# Editing an antibody against a Fis-like protein

The surface this antibody covered was mostly helix, with loop segments alongside and a mix of hydrophobic and charged side chains. It belongs to a putative Fis-like DNA-binding protein from Xanthomonadaceae.

Target sequence: MRRYLRDLDGCDADDVYEIVLREMEIPLFVEVLNHCEGNQSRAAAMLGIHRATLRKKLKEYGISA

Starting antibody Fv: VH: EVQLVQSGAEVKKPGASVKVSCKASGYTFIKYAIHWVRQAPGQGLEWIGYISPLFGTITYRRKFQGRVTMTADTSTSTVYMELSSLRSEDTAVYYCARAGKGGPGYWYFDYWGQGTLVTVSS VL: DVQVTQSPSSLSASVGDRVTITCRSSQSINSYVKQLWVSWYLHKPGKAPQLLIYEASKRASGVPDRFSGSGSGTDFTLTISSLQPEDFATYYCQQYDSSTWTFGQGTKVEIK

Here is the predicted structure of the unmutated complex.
């Protein structure tokens, strides 16, 4: 992480959080959804987030379950 | 304006190595992965691999593992692809391409370099 | 590796024709996750490939609305509603799966 922030110095860094979050969430959501056999309510509970939040993120990431 | 500018054509003998450069401009270099794709004469597009400076990750298609090396120089916003132990079937146009977003689901190739012809002949 | 097969491999058409190209993946049926990670490219000899469609159905910037994409799971379609002279090219679908980007074998659209 420190090397990424140094390399962004002098650049617009307003989307670093989203970039890092997306890299983590996409494989996580795929794995949890497969574990929950496509049940988004169970997946949301396992992830500790609201079902509506999960549904919005899945749409953003091009994932359908 | 986003641009990817590649090094010039190369002629090589079997068994040699080639190193192709791809200089990026018009965007924040480390935020986007660079992929390499080739097209042999009369063939379709073939993905080789990518490098992501943001996470320091590199992935090669299994077919090329052991022969391909990708590096990035953030100070010059340049990516390099080196292919070793060249064979005649490695004759192709080699493209670099920028992934459109981070993350697996959005890694479509929105900007492409002009291509570098690599010819491998005896 | 996932196999991606386009159909047809080639076709002949006239200006104004409706053209449909399909892309099918050998992706696992046991997955409970349907990914829309398919893109379509136009490629002319001597030029770099050009992105047409990403995320199965979204047009890239500057792409005319005669190009549309659809599908989900393992079956995806590119449609050109009214073929124009500049549309004679080879078209590739590309699918992301398991850290691998796979192109279909291509579909050559030729003038009749």

All structures and outcomes here were computed, not measured. Antibody residues are labelled heavy or light and numbered sequentially along each chain, not by an antibody scheme. Each mutant was made from, and compared with, the working design, the best one up to that point.

## 1. Heavy L54K

Heavy L54, in CDR-H2, rested against target Y4 and I19. With L54K, the predicted association deteriorated. The mutant had no reliable pose, but a charged lysine probably suited this hydrophobic patch poorly.

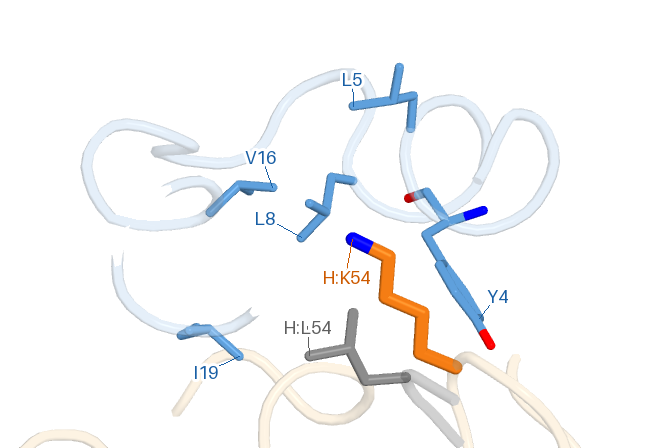
Heavy L54K, with the old side chain in gray, the new one in orange, and target residues including Y4, L8 and I19 in blue. Throughout, dashed lines are the polar contacts of just the one model drawn; a bond that most other predictions lack is treated as absent in the text.

## 2. Heavy F55W and light S31A/Y32D

Heavy F55 lay on target I19, V20 and E23 and made a backbone hydrogen bond to R3. Light S31 grazed target N34, while light Y32 bonded to N34 through its backbone and touched E37. Once edited, the antibody was predicted to grip more loosely. No dependable pose emerged, and the loss could not be assigned to one edit.

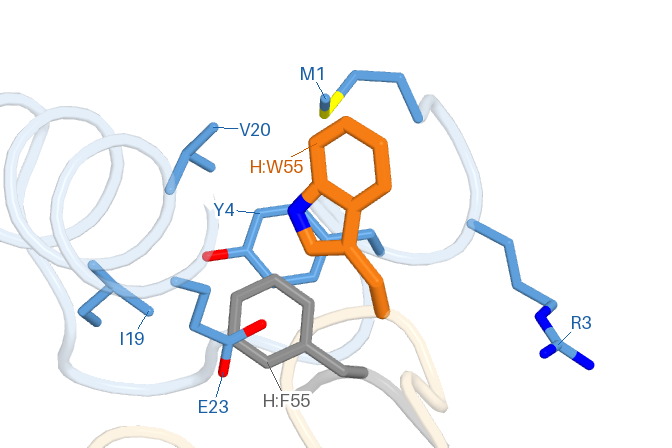
Heavy F55W beside target R3, I19, V20 and E23.

## 3. Heavy W107L

Heavy W107, in CDR-H3, had no consistent contact with the target. The computed outcome for W107L was flat. Leucine found no lasting partner either, which may explain the indifference, although heavy P104 picked up target Y61 and heavy Y106 picked up target E23.

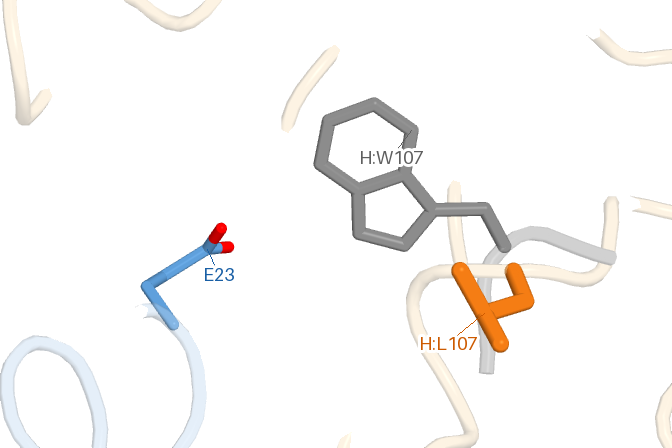
Heavy W107L near target E23.

## 4. Heavy L54I

This edit swapped the leucine on target Y4 and I19 for its isomer. L54I had essentially no effect on predicted binding. Isoleucine kept both contacts, which, set beside the lysine result, suggested that hydrophobic character mattered more here than exact branching.

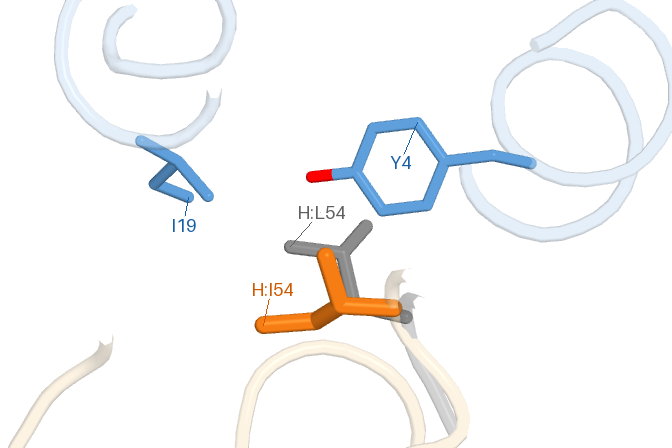
Heavy L54I with target Y4 and I19.

## 5. Heavy Y106R

Heavy Y106, in CDR-H3, leaned on target R22 and I26. With Y106R, the modelled association seemed to hold. Arginine formed a salt bridge with target E18 but sat against the like charge of R22, and some heavy-chain packing disappeared elsewhere. The gain and the costs plausibly cancelled.

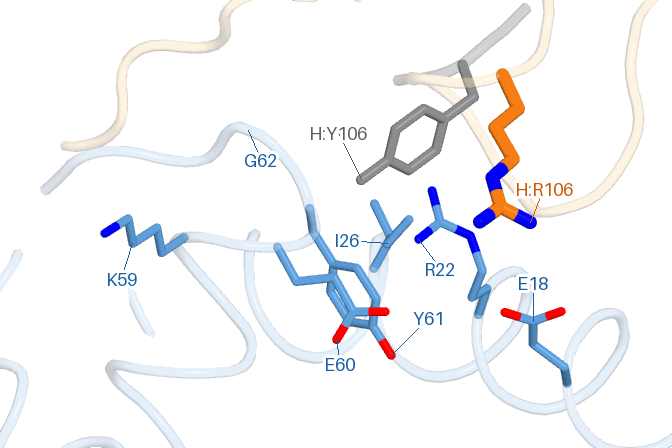
Heavy Y106R with target residues including E18, R22 and I26.

## 6. Heavy G103T/W107V and light V33Y

Heavy G103 brushed target E23, heavy W107 had no regular partner, and light V33, in CDR-L1, touched target L33. With these edits made, the expected grip was looser than the working design's. Tyrosine may have been too bulky for the valine's place, but three edits and no trustworthy pose left the cause open.

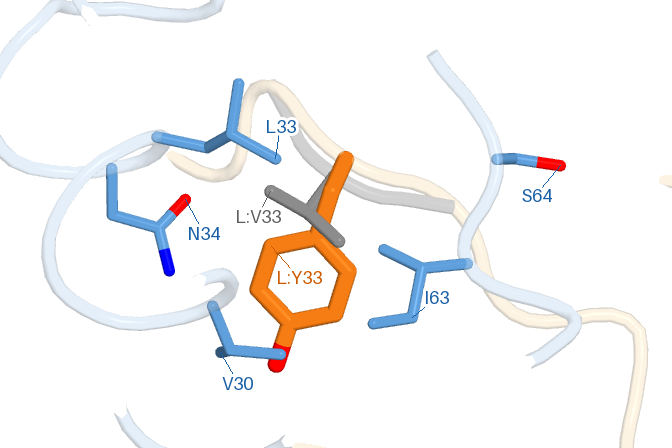
Light V33Y with target V30, L33, N34 and I63.

## 7. Heavy G105L

Heavy G105, in CDR-H3, made no sustained contact. G105L came out level with the working design in computed binding. Leucine packed against target E23 and bonded to it through its backbone, but heavy Y106 lost target I26, perhaps making an even trade. The starting antibody remained the working design.

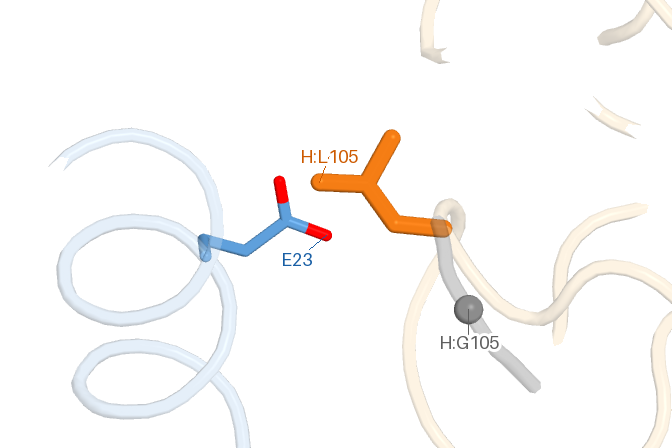
Heavy G105L beside target E23.

## 8. Heavy W107F and light Q35F/L36E

Heavy W107 lacked a steady contact. In CDR-L1, light Q35 skimmed target V30 and G62, and light L36 sat against G62 with a backbone-to-backbone hydrogen bond. Together, the edits improved predicted binding, and all three entered the working design.

Heavy F107 reached target I26, light F35 covered target V30 and I63, and light E36 kept the backbone bond. Placing rings on hydrophobic side chains likely outweighed the packing lost by heavy Y106 and light K34, though this mutant could not divide the credit.

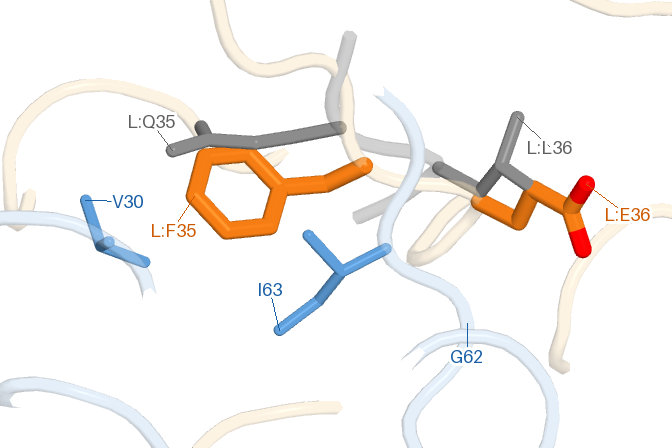
Light Q35F/L36E with target V30, G62 and I63.

## 9. Heavy Y106F

Heavy Y106 now only grazed target E23. With Y106F, the predicted association held. Phenylalanine made the same faint contact, so the tyrosine's hydroxyl was apparently contributing little.

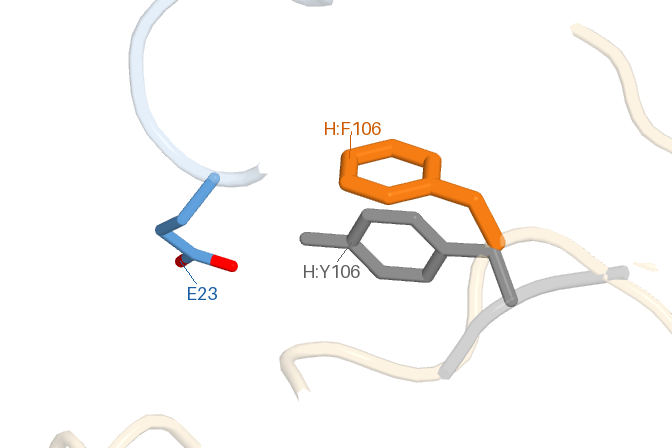
Heavy Y106F near target E23.

## 10. Heavy K101N/G102Q and light Y32D

Heavy K101 and G102 just reached target D15 and R22, respectively. Light Y32 bonded to target N34 through its backbone and lay on E37 and G38. After the edits, the antibody was predicted to grip far more loosely, and could not be placed with confidence. Both mutants containing light Y32D had now lost ground, possibly because aspartate repelled target E37, but neither tested it alone.

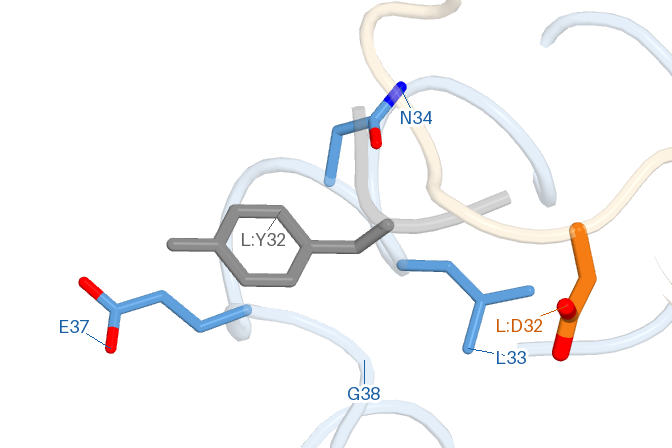
Light Y32D with target L33, N34, E37 and G38.

## 11. Light V33N

Light V33 nestled against target V30 and L33. The computed outcome for V33N was strongly negative for binding. There was no reliable pose to inspect, but a polar amide is costly to bury against hydrocarbon side chains, and this spot seemed to favor something compact and nonpolar.

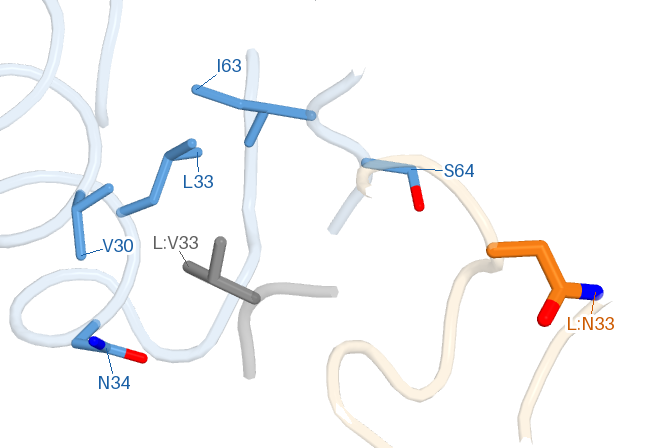
Light V33N with target V30, L33, N34 and I63.

## 12. Heavy T28D/L54R/P104N

Heavy T28 touched target C11, heavy L54 touched target Y4 and I19, and heavy P104 touched target R22 and I26. Introduced together, the edits impaired modelled binding.

The antibody shifted, leaving heavy D28 without a steady partner and heavy N104 on target Y61. Heavy R54 packed against target L8 and I19, bonded to the D12 backbone and formed a salt bridge with D15. Those new polar contacts apparently could not repay the disrupted packing, whichever edit caused it.

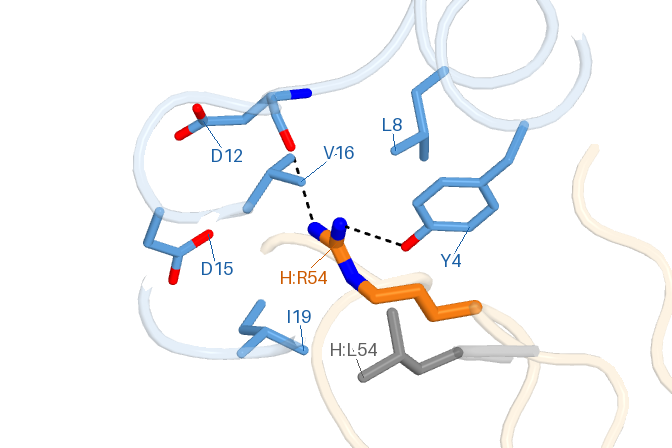
Heavy L54R with target Y4, L8, D12, D15 and I19.

## 13. Light F35N

Light F35 covered target V30 and I63. With F35N, the predicted association weakened. Asparagine held no consistent contact, and the pose moved, costing heavy K31 its salt bridge with target D14. This single edit supported the idea that the ring had contributed to mutant 8's gain.

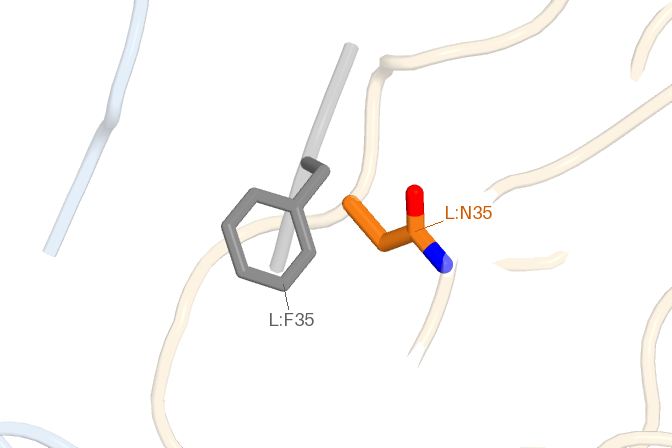
Light F35N, with no target residue close enough to be drawn.

## 14. Light S98L

Light S98, in CDR-L3, had no regular contact with the target. Once S98L was made, the antibody was expected to grip more tightly, and the edit was carried forward. Leucine reached target V30, probably burying hydrophobic surface that the short, polar serine had left open.

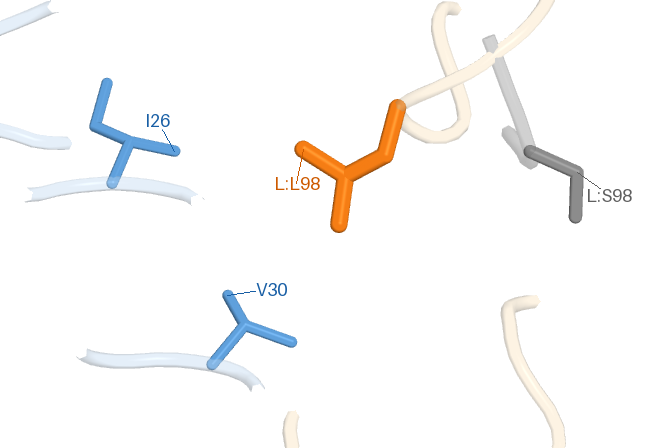
Light S98L with target I26 and V30.

## 15. Light W37I

Light W37, in CDR-L1, spanned target I26 and I63 and hydrogen-bonded to the backbone of Y61. Computed binding for W37I fell far below the working design's. Isoleucine touched only target G62. Being hydrophobic was evidently not enough, since the smaller side chain offered neither the indole's reach nor its hydrogen-bond donor.

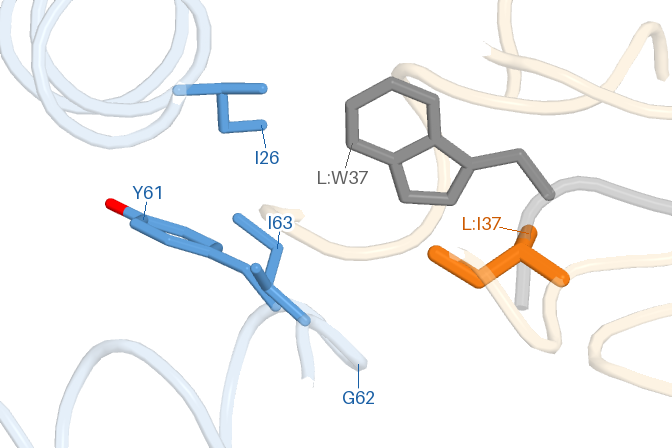
Light W37I with target I26, Y61, G62 and I63.

## 16. Heavy F107E and light Y32K/E36A

Heavy F107 rested on target I26, light Y32 on target N34 and E37, and light E36 on target G62. The three edits impaired predicted binding.

Light K32 and A36 preserved their positions' backbone hydrogen bonds, but heavy E107 found no steady contact. Light W37 also lost target I26 and its bond to Y61, and light F35 lost target V30. A charge beside this hydrophobic cluster was a plausible cause, though not an isolated one.

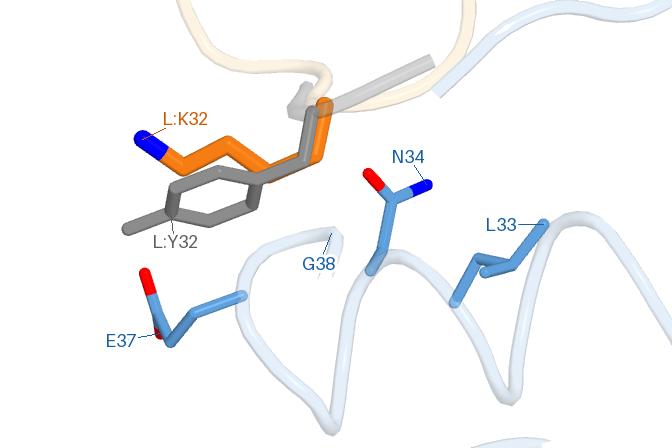
Light Y32K with target L33, N34, E37 and G38.

## 17. Light N30Y

Light N30, in CDR-L1, had no lasting hold on the target. With N30Y, the modelled association improved, and the edit was kept. Tyrosine lay across target V30, E31 and N34 and hydrogen-bonded to E31. Light S31 and V33 gained contacts with target N34, while light F35 lost target I63. A ring tipped with a hydroxyl likely suited this partly hydrophobic, partly polar stretch of helix.

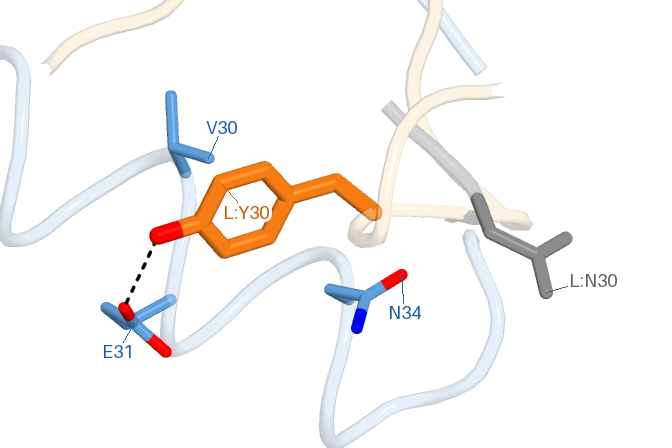
Light N30Y with target V30, E31 and N34.

## The final design

Mutant 17 was the best overall, carrying heavy W107F and light N30Y/Q35F/L36E/S98L. Its predicted binding was far better than the starting antibody's, with moderate confidence in the modelled interface.

Final sequence: VH: EVQLVQSGAEVKKPGASVKVSCKASGYTFIKYAIHWVRQAPGQGLEWIGYISPLFGTITYRRKFQGRVTMTADTSTSTVYMELSSLRSEDTAVYYCARAGKGGPGYFYFDYWGQGTLVTVSS VL: DVQVTQSPSSLSASVGDRVTITCRSSQSIYSYVKFEWVSWYLHKPGKAPQLLIYEASKRASGVPDRFSGSGSGTDFTLTISSLQPEDFATYYCQQYDLSTWTFGQGTKVEIK

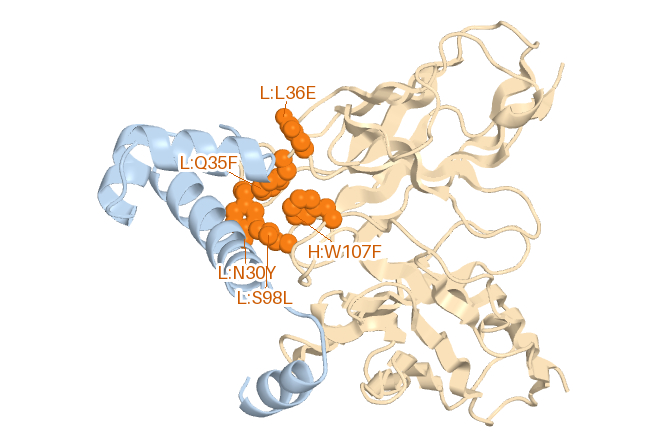
The final complex, with the target in pale blue, the antibody in pale orange, and side chains that differ from the start as orange spheres.

## What this target wants

The predictions favored hydrophobic coverage of target I26, V30, L33 and I63, mostly by the light chain. Single edits made the clearest case for tryptophan at light 37, a compact nonpolar valine at light 33, phenylalanine at light 35, leucine at light 98 and tyrosine at light 30. Every improvement added packing on target V30 from a position that had made little or no contact. Around this patch, CDR-L1 backbone hydrogen bonds held target N34, G62 and S64.

On the heavy chain, the predictions favored leucine or isoleucine at 54, against target I19. Heavy F55 and F107 supplied more packing and heavy K31 paired with target D14 and D15, although no single edit tested those three residues. Heavy 105 and 106 tolerated the changes tried.

The edits to avoid, by these predictions, were a positive charge at heavy 54, a polar amide at light 33 or 35, and a smaller aliphatic side chain at light 37. New salt bridges brought no predicted gain when packing was lost along the way.